The target is a Dabb family protein from Dokdonia. The site combines helical surface with neighbouring β-strands and loops, and the binder is an antibody Fv.

Target sequence: MKLSVALFVLIITLGCSQENTTSTREISKQEMKHTRQLRHMVLFKFNEESTIQEIEKIVTDFSTLPSQIKSIKDYEWGLHKSAEDLNKGFTHAFLLTFDSQDGLDTYLPHTAHQNFVASIQPHIADVMVIDYWTN

Starting design: VH: QVQLKQSGPGLVAPSQSLSITCTVSGFDLARYESSWVRQPPGKGLEWLGVIIFSYVERYNSALKSRLTISKDNSKSQVFLKMNSLQSEDTARYYCASGRGFDSREEYWGQGTSVTVSA VL: DVLMTQSPLSLPVSLGDQASISCRSSQSVGTSSKRNFLEWYLQKPGQSPKLLIYKASKRYSGVPNRFSGSGSGTDFTLKISRVEAEDLGVYYCFQSLKFPRTFGGGTKLEIK

Predicted complex (target, then binder):
């Protein structure tokens, strides 16, 4: 959407005068300002006694949040794979993407997220959260 | 030097609201869950509710329509609000904060004595 | 709600005695045989409750080893091997697994 607008203006500018080039540059600057995304990275360390079935349910439940919470713009998860053994017992990584701070601020108190967080408490040994803006 | 200092009114008229503030020092409140517990005179402890990560709220089933727990991490404060107080709400109200995962830490305030009378 | 039932309600002892307090829950408070979300608190007169035991059997920092907790599922016990004057007060069990979290009714440990 944002890149499509910038690309469309750039195509017009290539066929047009310096005024079109100036317009394209201003739109691109504005779209760069709006293209920063907020990443919400969550790492889980599970209790030693947590079963594979309990852990799989947690992954499934986390993976349904994007369909329940519209502010989540992208979602992925994965397992620790590094051979360096520097993960400090954190085995599962989840990365959520928001277009704004308001998106994250909507996600955190959302009923679906609250229910998820409450349900996982007995199975989690520790959690690490890293929030950052892209670029 | 961990401290949980409680403030709030000691006397409340019937049908009015109670507000208690728990101010913490010596730890980062954002990383802790915070609970409220009360104890009527001569009686046992009653769990009121908890706030986890500033956005998960769970309450005592019988009281949830009258309770709100909230916090302000920048001020290191946890709040209890209770509406429509009656004489049976007379109690000592405690705040407590702890880390709920395998890293066990738990701290309690000294309590706030609240009397509900006409 | 999970009902927590303590017995006895009052436990008179002589100093130096062994004491044993029972707590039963109406539902399991464990996620496994090793993961039981059952706490024990002591409240001395005029004081806030103090955590003694968490996860059924783990002593909180600074708690003397004369205190021990045991049990799993629905049946739990707190034992004091040699009661001292500083141990007198009211003991509460507490389950932290299920919402709402709930206390037992208390057991008063007092001198005969």
């Amino acid at each position: 959407m944002k890149l499509s607008v910038a690309l469309f203006v750039l195509i017009i500018t290539l066929g047009c005068s310096q005024e079109n080039t100036t317009s394209t540059r201003e739109i691109s600057k504005q779209e760069m300002k709006h293209t920063r995304q907020l990443r919400h990275m969550v790492l889980f360390k599970f209790n030693e006694e947590s079963t594979i079935q309990e852990i799989e349910k947690i992954v499934t439940d986390f993976s349904t949040l994007p369909s329940q919470i519209k502010s989540i713009k992208d979602y992925e998860w994965g397992l620790h794979k590094s051979a360096e053994d520097l993960n400090k017992g954190f085995t599962h990584a989840f990365l959520l993407t928001f277009d704004s701070q308001d998106g994250l601020d909507t996600y955190l108190p959302h009923t679906a997220h609250q229910n998820f967080v409450a349900s996982i408490q007995p199975h989690i040994a520790d959690v690490m959260v890293i929030d950052y803006w892209t670029n | 030097q961990v401290q949980l200092k409680q403030s709030g009114p000691g006397l409340v008229a019937p049908s009015q609201s109670l507000s208690i503030t728990c101010t913490v020092s010596g730890f980062d409140l954002a990383r802790y869950e915070s609970s409220w517990v009360r104890q009527p005179p001569g009686k046992g402890l009653e769990w009121l509710g908890v706030i986890i990560f500033s956005y998960v709220e769970r309450y005592n089933s019988a009281l949830k329509s009258r309770l709100t727990i909230s916090k302000d991490n920048s001020k290191s404060q946890v709040f209890l609000k209770m509406n429509s107080l009656q004489s049976e709400d007379t109690a000592r109200y405690y705040c407590a904060s702890g880390r709920g995962f395998d890293s066990r830490e738990e701290y309690w305030g000294q309590g706030t004595s609240v009397t509900v009378s006409a | 709600d999970v009902l927590m039932t303590q017995s006895p309600l009052s436990l008179p002892v002589s100093l130096g005695d062994q004491a044993s307090i029972s707590c039963r829950s109406s539902q399991s408070v464990g996620t496994s045989s090793k993961r039981n979300f059952l706490e024990w608190y002591l409240q001395k007169p005029g004081q806030s409750p103090k955590l003694l035991i968490y996860k059924a059997s783990k002593r909180y920092s600074g708690v003397p080893n004369r205190f021990s907790g045991s049990g799993s599922g629905t049946d739990f016990t707190l034992k004091i091997s040699r009661v001292e004057a500083e141990d007198l007060g009211v003991y509460y069990c507490f389950q932290s697994l299920k919402f709402p979290r709930t206390f037992g009714g208390g057991t008063k440990l007092e001198i005969k």

All structures and binding outcomes here are computed predictions, not measurements. Numbering is sequential along each chain rather than by an antibody scheme. Binder residues carry VH or VL, and all others are the target's.

At the start, CDR-H2 lies along the helix around Gln114 and Val117, VH Phe101 covers Ile124 to Val127, and the VL loops gather around Pro122.

Trial 1, VH E57R in CDR-H2, leaves predicted binding about the same. Either residue hydrogen-bonds to Gln114 through its backbone, which may explain why reversing the charge matters little here. VH Tyr55 loses its backbone bond to Gln114, and the start remains the running best.

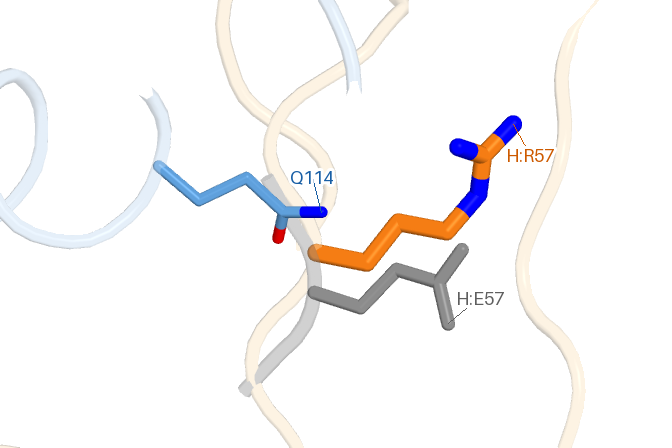
VH E57R beside Gln114, with the old side chain gray, the new one orange and target residues blue. The close-ups each come from a single predicted structure, whose polar contacts are dashed; the text goes by what most predictions agree on, which may be fewer bonds.

Trial 2 is VL R35K in CDR-L1, and predicted binding is far weaker. The arginine lies against Asn47 and Glu49 and hydrogen-bonds to Asn47 and the Pro122 backbone. The lysine variant cannot be placed reliably, so its contacts are unknown, but positive charge alone seems insufficient. Arginine stays.

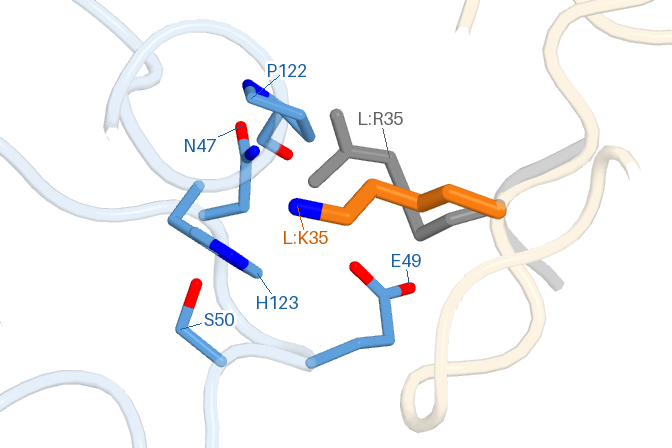
VL R35K laid onto the earlier design's pose, near Asn47, Glu49, Pro122 and His123.

In trial 3, VH V56T in CDR-H2 is predicted to be helpful and becomes the running best. Threonine keeps valine's branched shape and its contacts with Gln114 and Val117, while adding a hydroxyl that may suit this partly polar spot. Elsewhere, the VL Ser33 backbone gains a hydrogen bond to Glu54, and VH Tyr55 leaves His113.

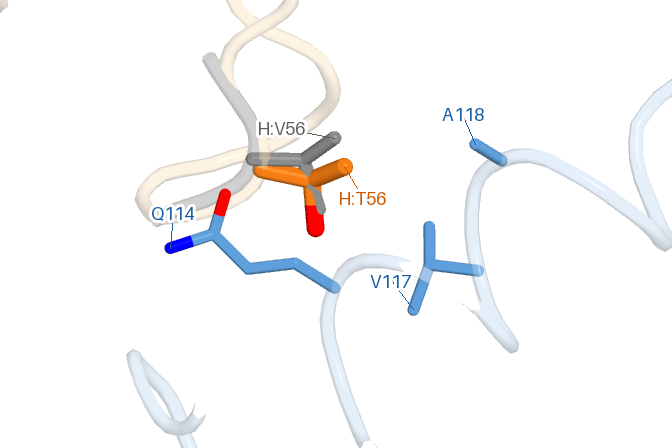
VH V56T with Gln114, Val117 and Ala118.

Trial 4 applies VH E57R to this new background, and predicted binding is stronger. The backbone bond to Gln114 persists and no new contact appears, so the contacts do not explain the gain. The contrast with trial 1 suggests that a swap's value can depend on its neighbour. The running best is now VH V56T+E57R.

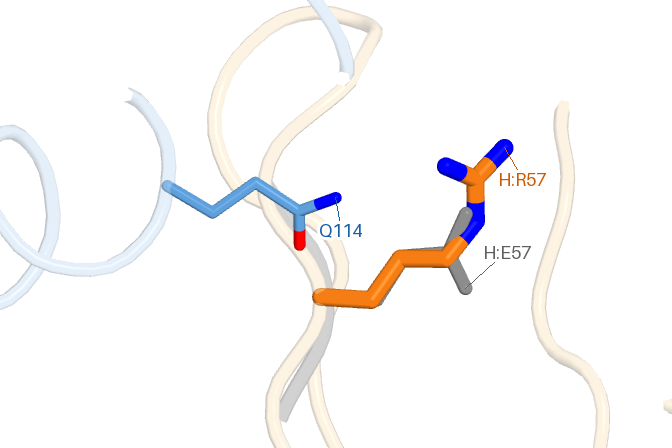
VH E57R next to Gln114.

With VH R58M in trial 5, predicted binding is weaker. This CDR-H2 arginine hydrogen-bonds to Asn115 and the Gln114 backbone, whereas methionine only rests on Ala118. The backbone bond from VH Tyr55 to Gln114 also goes. Nonpolar contact apparently cannot repay the lost bonds, and the swap is dropped.

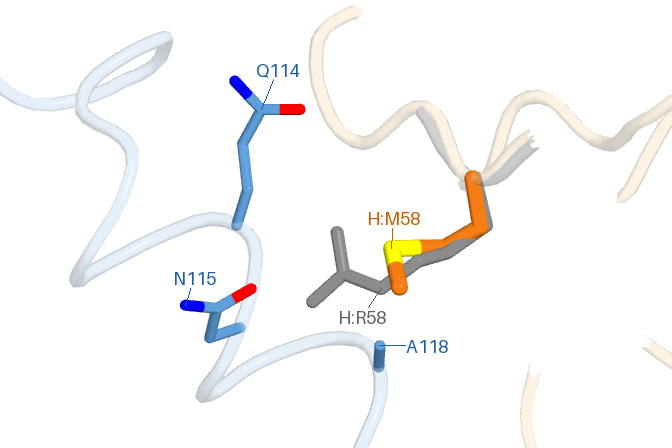
VH R58M with Gln114, Asn115 and Ala118.

Trial 6 makes VH S54F in CDR-H2, and predicted binding is far stronger. Serine has no lasting contact, but phenylalanine reaches Val42, His113, Val117, Val127 and Val129. Burying a ring in this valine-rich patch between helix and strands probably drives the gain. VH Phe53 also picks up Gln121 and Ile124. The apparent costs are tolerated: VH Tyr55 lets go of Leu108, Pro109 and its bond to Gln114, and VH Asp102 nears the similarly charged Asp126. The swap joins the running best.

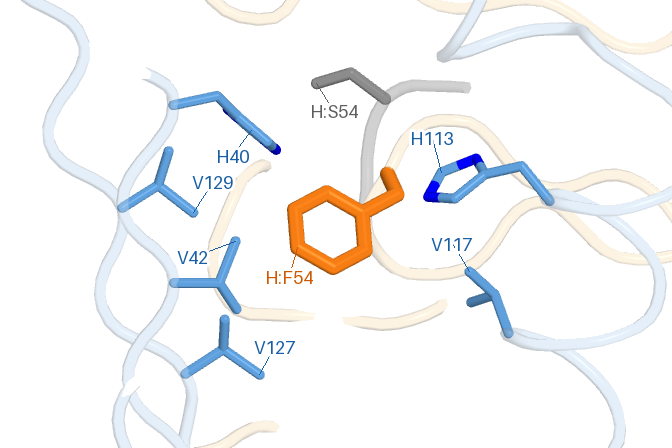
VH S54F, with the old binder laid onto the new pose, among Val42, His113, Val117, Val127 and Val129.

Trial 7, VL R35L, is predicted to be very harmful. By now the arginine forms a salt bridge with Glu54 and hydrogen-bonds to His123 and the Pro122 backbone. Leucine keeps only the contact with Glu49 and is discarded. Taken with the lysine result, this suggests the position needs arginine's broad guanidinium group, which can bond in several directions.

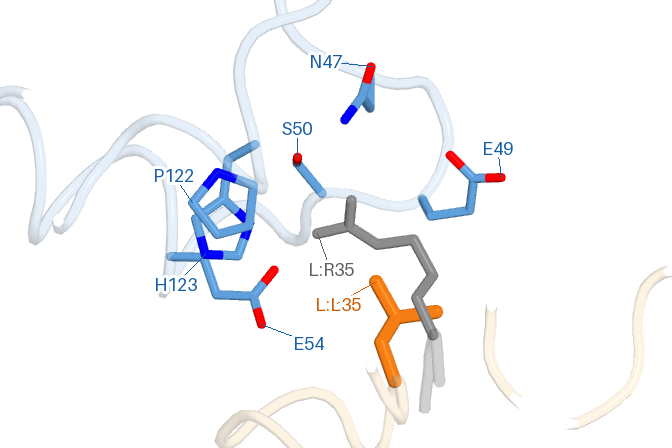
VL R35L near Glu49, Glu54, Pro122 and His123.

Trial 8 restores valine with VH T56V, and predicted binding is much weaker. Both residues touch Gln114 and Val117, so the contact changes lie elsewhere. VH Ile52 loses Val117 and VH Phe53 loses Gln121 and Ile124, while other residues gain contacts with Leu108, Ile124 and Glu54. Threonine, which stays, may help seat the loop.

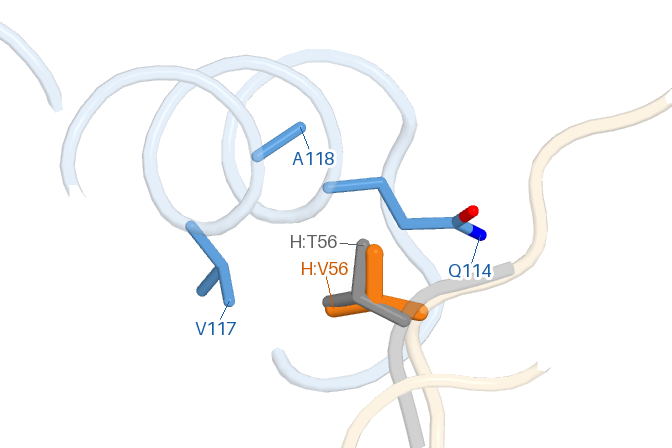
VH T56V with Gln114, Val117 and Ala118.

In trial 9, VH R31Y in CDR-H1 makes predicted binding far weaker. Arginine's salt bridge to Asp126 disappears, and tyrosine finds no stable partner. VH Glu33 and VH Arg57 also lose their hydrogen bonds, and VH Phe53 leaves Ile124. A positive charge may be especially useful with VH Asp102 so near Asp126. Arginine is retained.

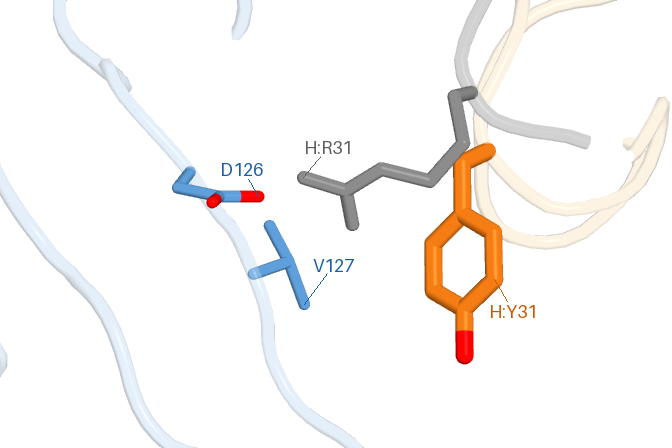
VH R31Y beside Asp126 and Val127.

Trial 10, VL T31Y in CDR-L1, is predicted to be harmless but no improvement. Tyrosine keeps threonine's contact with His123 and adds a hydrogen bond to it, while VL Lys55 gains a salt bridge to Glu49. However, VL Ser32 loses its bonds to Glu54, and VL Ser33 its bond to the Glu49 backbone. These changes plausibly cancel, and the running best stands.

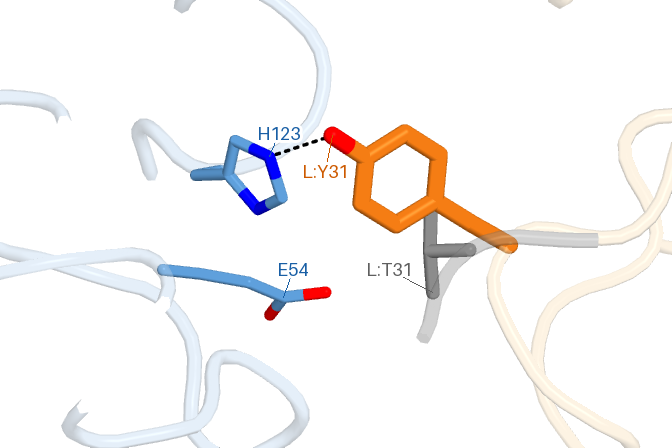
VL T31Y with Glu54 and His123.

For trial 11, VH F101I in CDR-H3, predicted binding is much weaker. The ring spans Ala125, Asp126 and Val127, whereas isoleucine holds no consistent contact. Hydrogen bonds from VH Arg57 and VL Ser33 also go, though VL Lys55 pairs with Glu49. This strand seems to need a ring's reach and flat face as well as hydrophobicity, and phenylalanine remains.

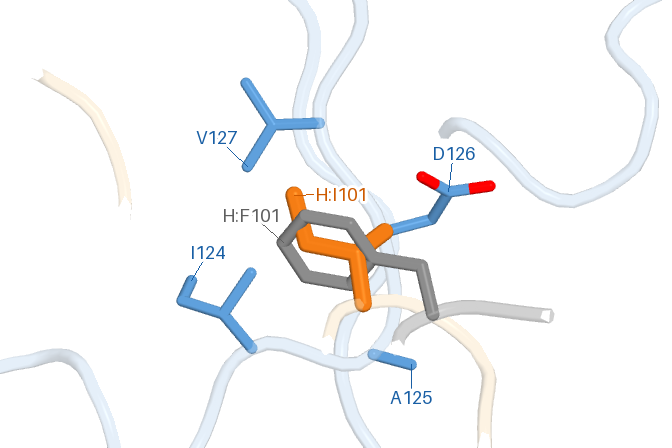
VH F101I along Ile124, Ala125, Asp126 and Val127.

Trial 12 is VH Y55F in CDR-H2, with essentially no change in predicted binding. Either ring merely grazes Gln114, so the hydroxyl appears dispensable. VH Phe54 gains a contact with Phe44, but the swap is not carried forward.

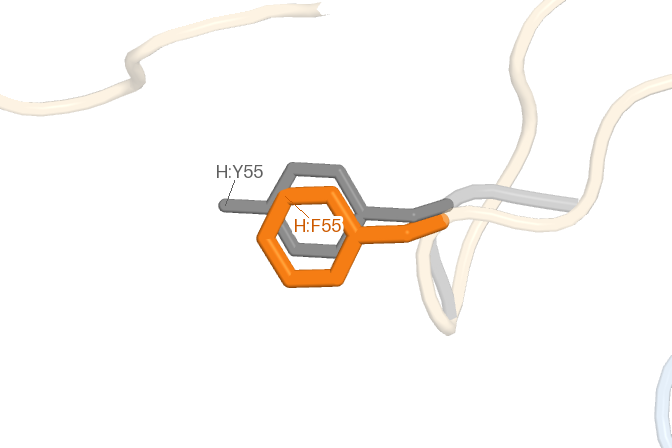
VH Y55F, with no target residue near enough to draw.

In trial 13, VH Y55S is predicted to be harmless. Serine gives up the faint contact with Gln114, and VL Arg101 loses a hydrogen bond to Gln121, without evident cost. Even the ring seems unnecessary here, and the running best is unchanged.

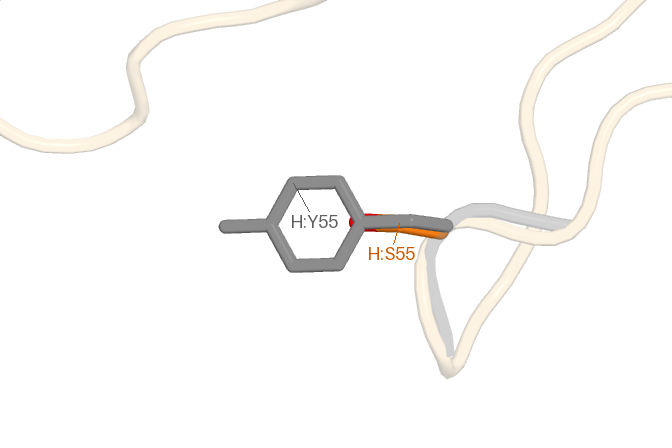
VH Y55S, shown without target residues because none lies close.

Trial 14, VH Y55M, leaves predicted binding level and is not kept. Methionine skims Gln114 much as tyrosine does. Aromatic, small polar and flexible side chains all fare alike, probably because this position has had little contact since VH Phe54 arrived.

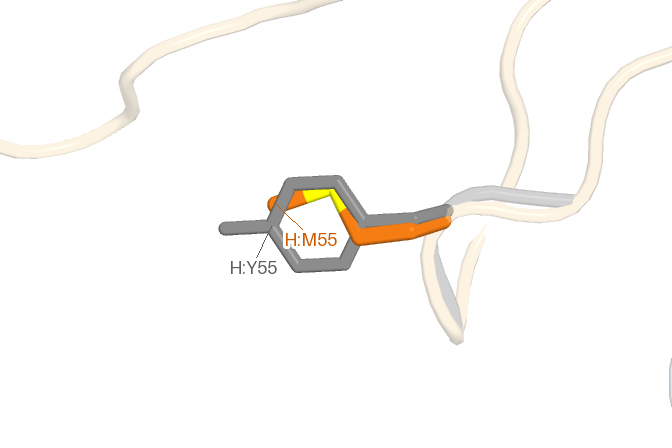
VH Y55M, with no target residue in drawing range.

Trial 15 makes VH T56G, and predicted binding is far weaker. Threonine sits against Gln114 and Val117, but the glycine variant yields no trustworthy structure for comparison. Removing the side chain may both cost that packing and loosen CDR-H2. Threonine stays.

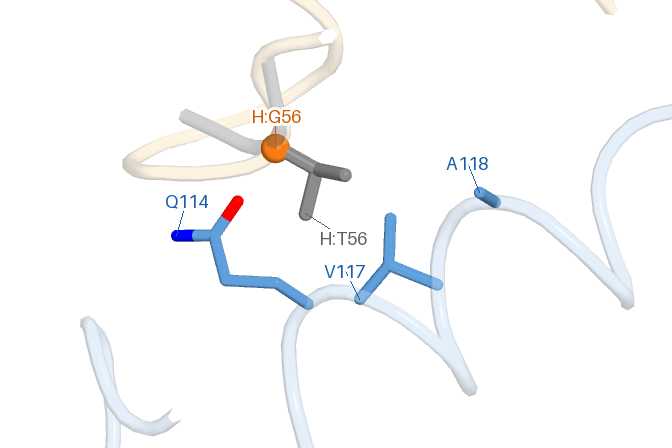
VH T56G with Gln114, Val117 and Ala118.

Trial 16, VH E33N in CDR-H1, is predicted to be strongly harmful and is dropped. Glutamate hydrogen-bonds to Gln121, which the shorter, neutral asparagine hardly reaches. VH Ile52 and VH Phe53 come off Val117, and the latter also leaves Gln121. New contacts from VH Tyr55 and VH Phe101 do not compensate, suggesting that the glutamate's bond helps position the nearby hydrophobic residues.

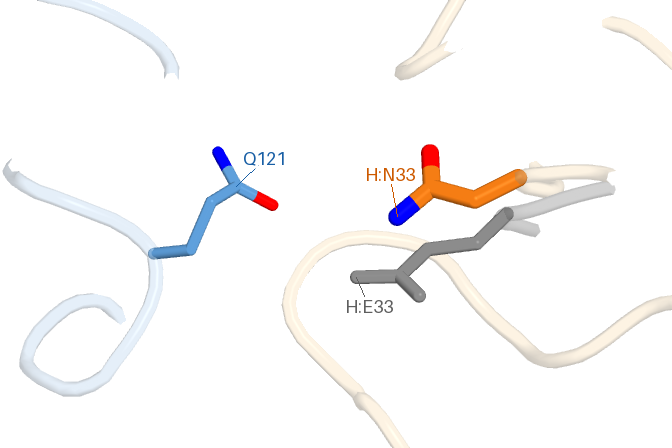
VH E33N beside Gln121.

With VH R58L in trial 17, predicted binding is much weaker. Leucine cannot make arginine's bonds to Asn115 and the Gln114 backbone, and its contact with Ala118 is marginal. VH Glu33 and VH Phe53 lose Gln121 and VH Ile52 loses Val117, despite gains by VH Tyr55 and VH Phe101. As with methionine, missing hydrogen-bond donors are the likely cause, and arginine is kept.

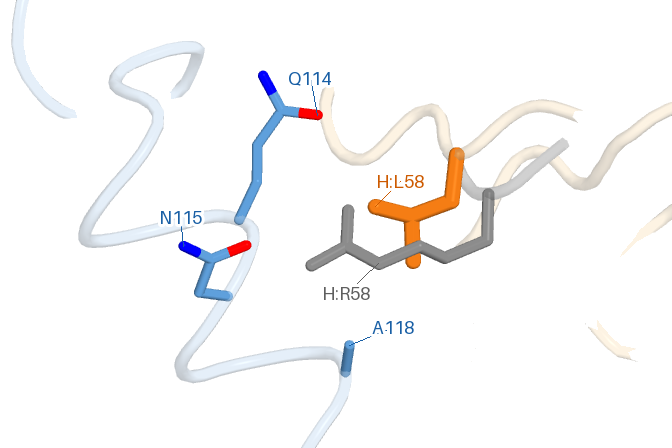
VH R58L with Gln114, Asn115 and Ala118.

The overall best is VH S54F+V56T+E57R, with a confidently modelled interface and far stronger predicted binding than the start.

Final design: VH: QVQLKQSGPGLVAPSQSLSITCTVSGFDLARYESSWVRQPPGKGLEWLGVIIFFYTRRYNSALKSRLTISKDNSKSQVFLKMNSLQSEDTARYYCASGRGFDSREEYWGQGTSVTVSA VL: DVLMTQSPLSLPVSLGDQASISCRSSQSVGTSSKRNFLEWYLQKPGQSPKLLIYKASKRYSGVPNRFSGSGSGTDFTLKISRVEAEDLGVYYCFQSLKFPRTFGGGTKLEIK

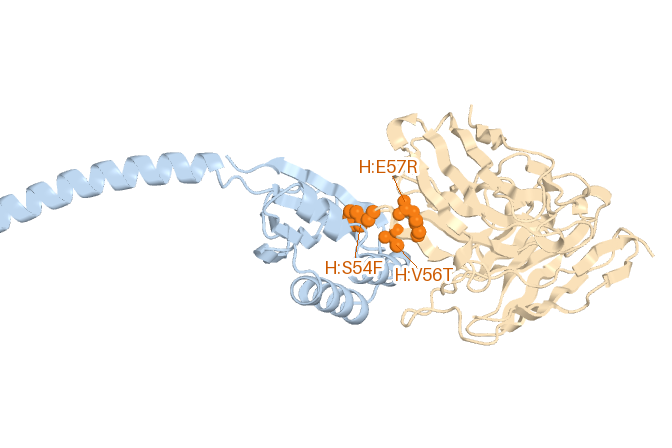
The final complex, with the target pale blue, the binder pale orange and side chains that differ from the start as orange spheres.

The predictions favor an aromatic core surrounded by specific polar contacts. VH Phe54 fills the patch formed by Val42, Val117, Val127 and Val129, and VH Phe101 covers Ala125 to Val127. VH Ile52 and VH Phe53 pack alongside, though neither is tested by a swap. Next to Gln114 and Val117, VH position 56 does best with small, branched, polar threonine. With that in place, arginine is preferred to glutamate at VH position 57.

Around the core, the models favor long, charged side chains that can hydrogen-bond: VH Arg31 for Asp126, VH Glu33 for Gln121, VH Arg58 for Gln114 and Asn115, and VL Arg35 for Glu54, Pro122 and His123. VH position 55 accepts varied side chains, and VL position 31 tolerates tyrosine.

The changes to avoid, on these predictions, are hydrophobic or aromatic replacements for those bonding arginines, lysine for VL Arg35, asparagine for VH Glu33, isoleucine for VH Phe101, and valine or glycine for VH Thr56.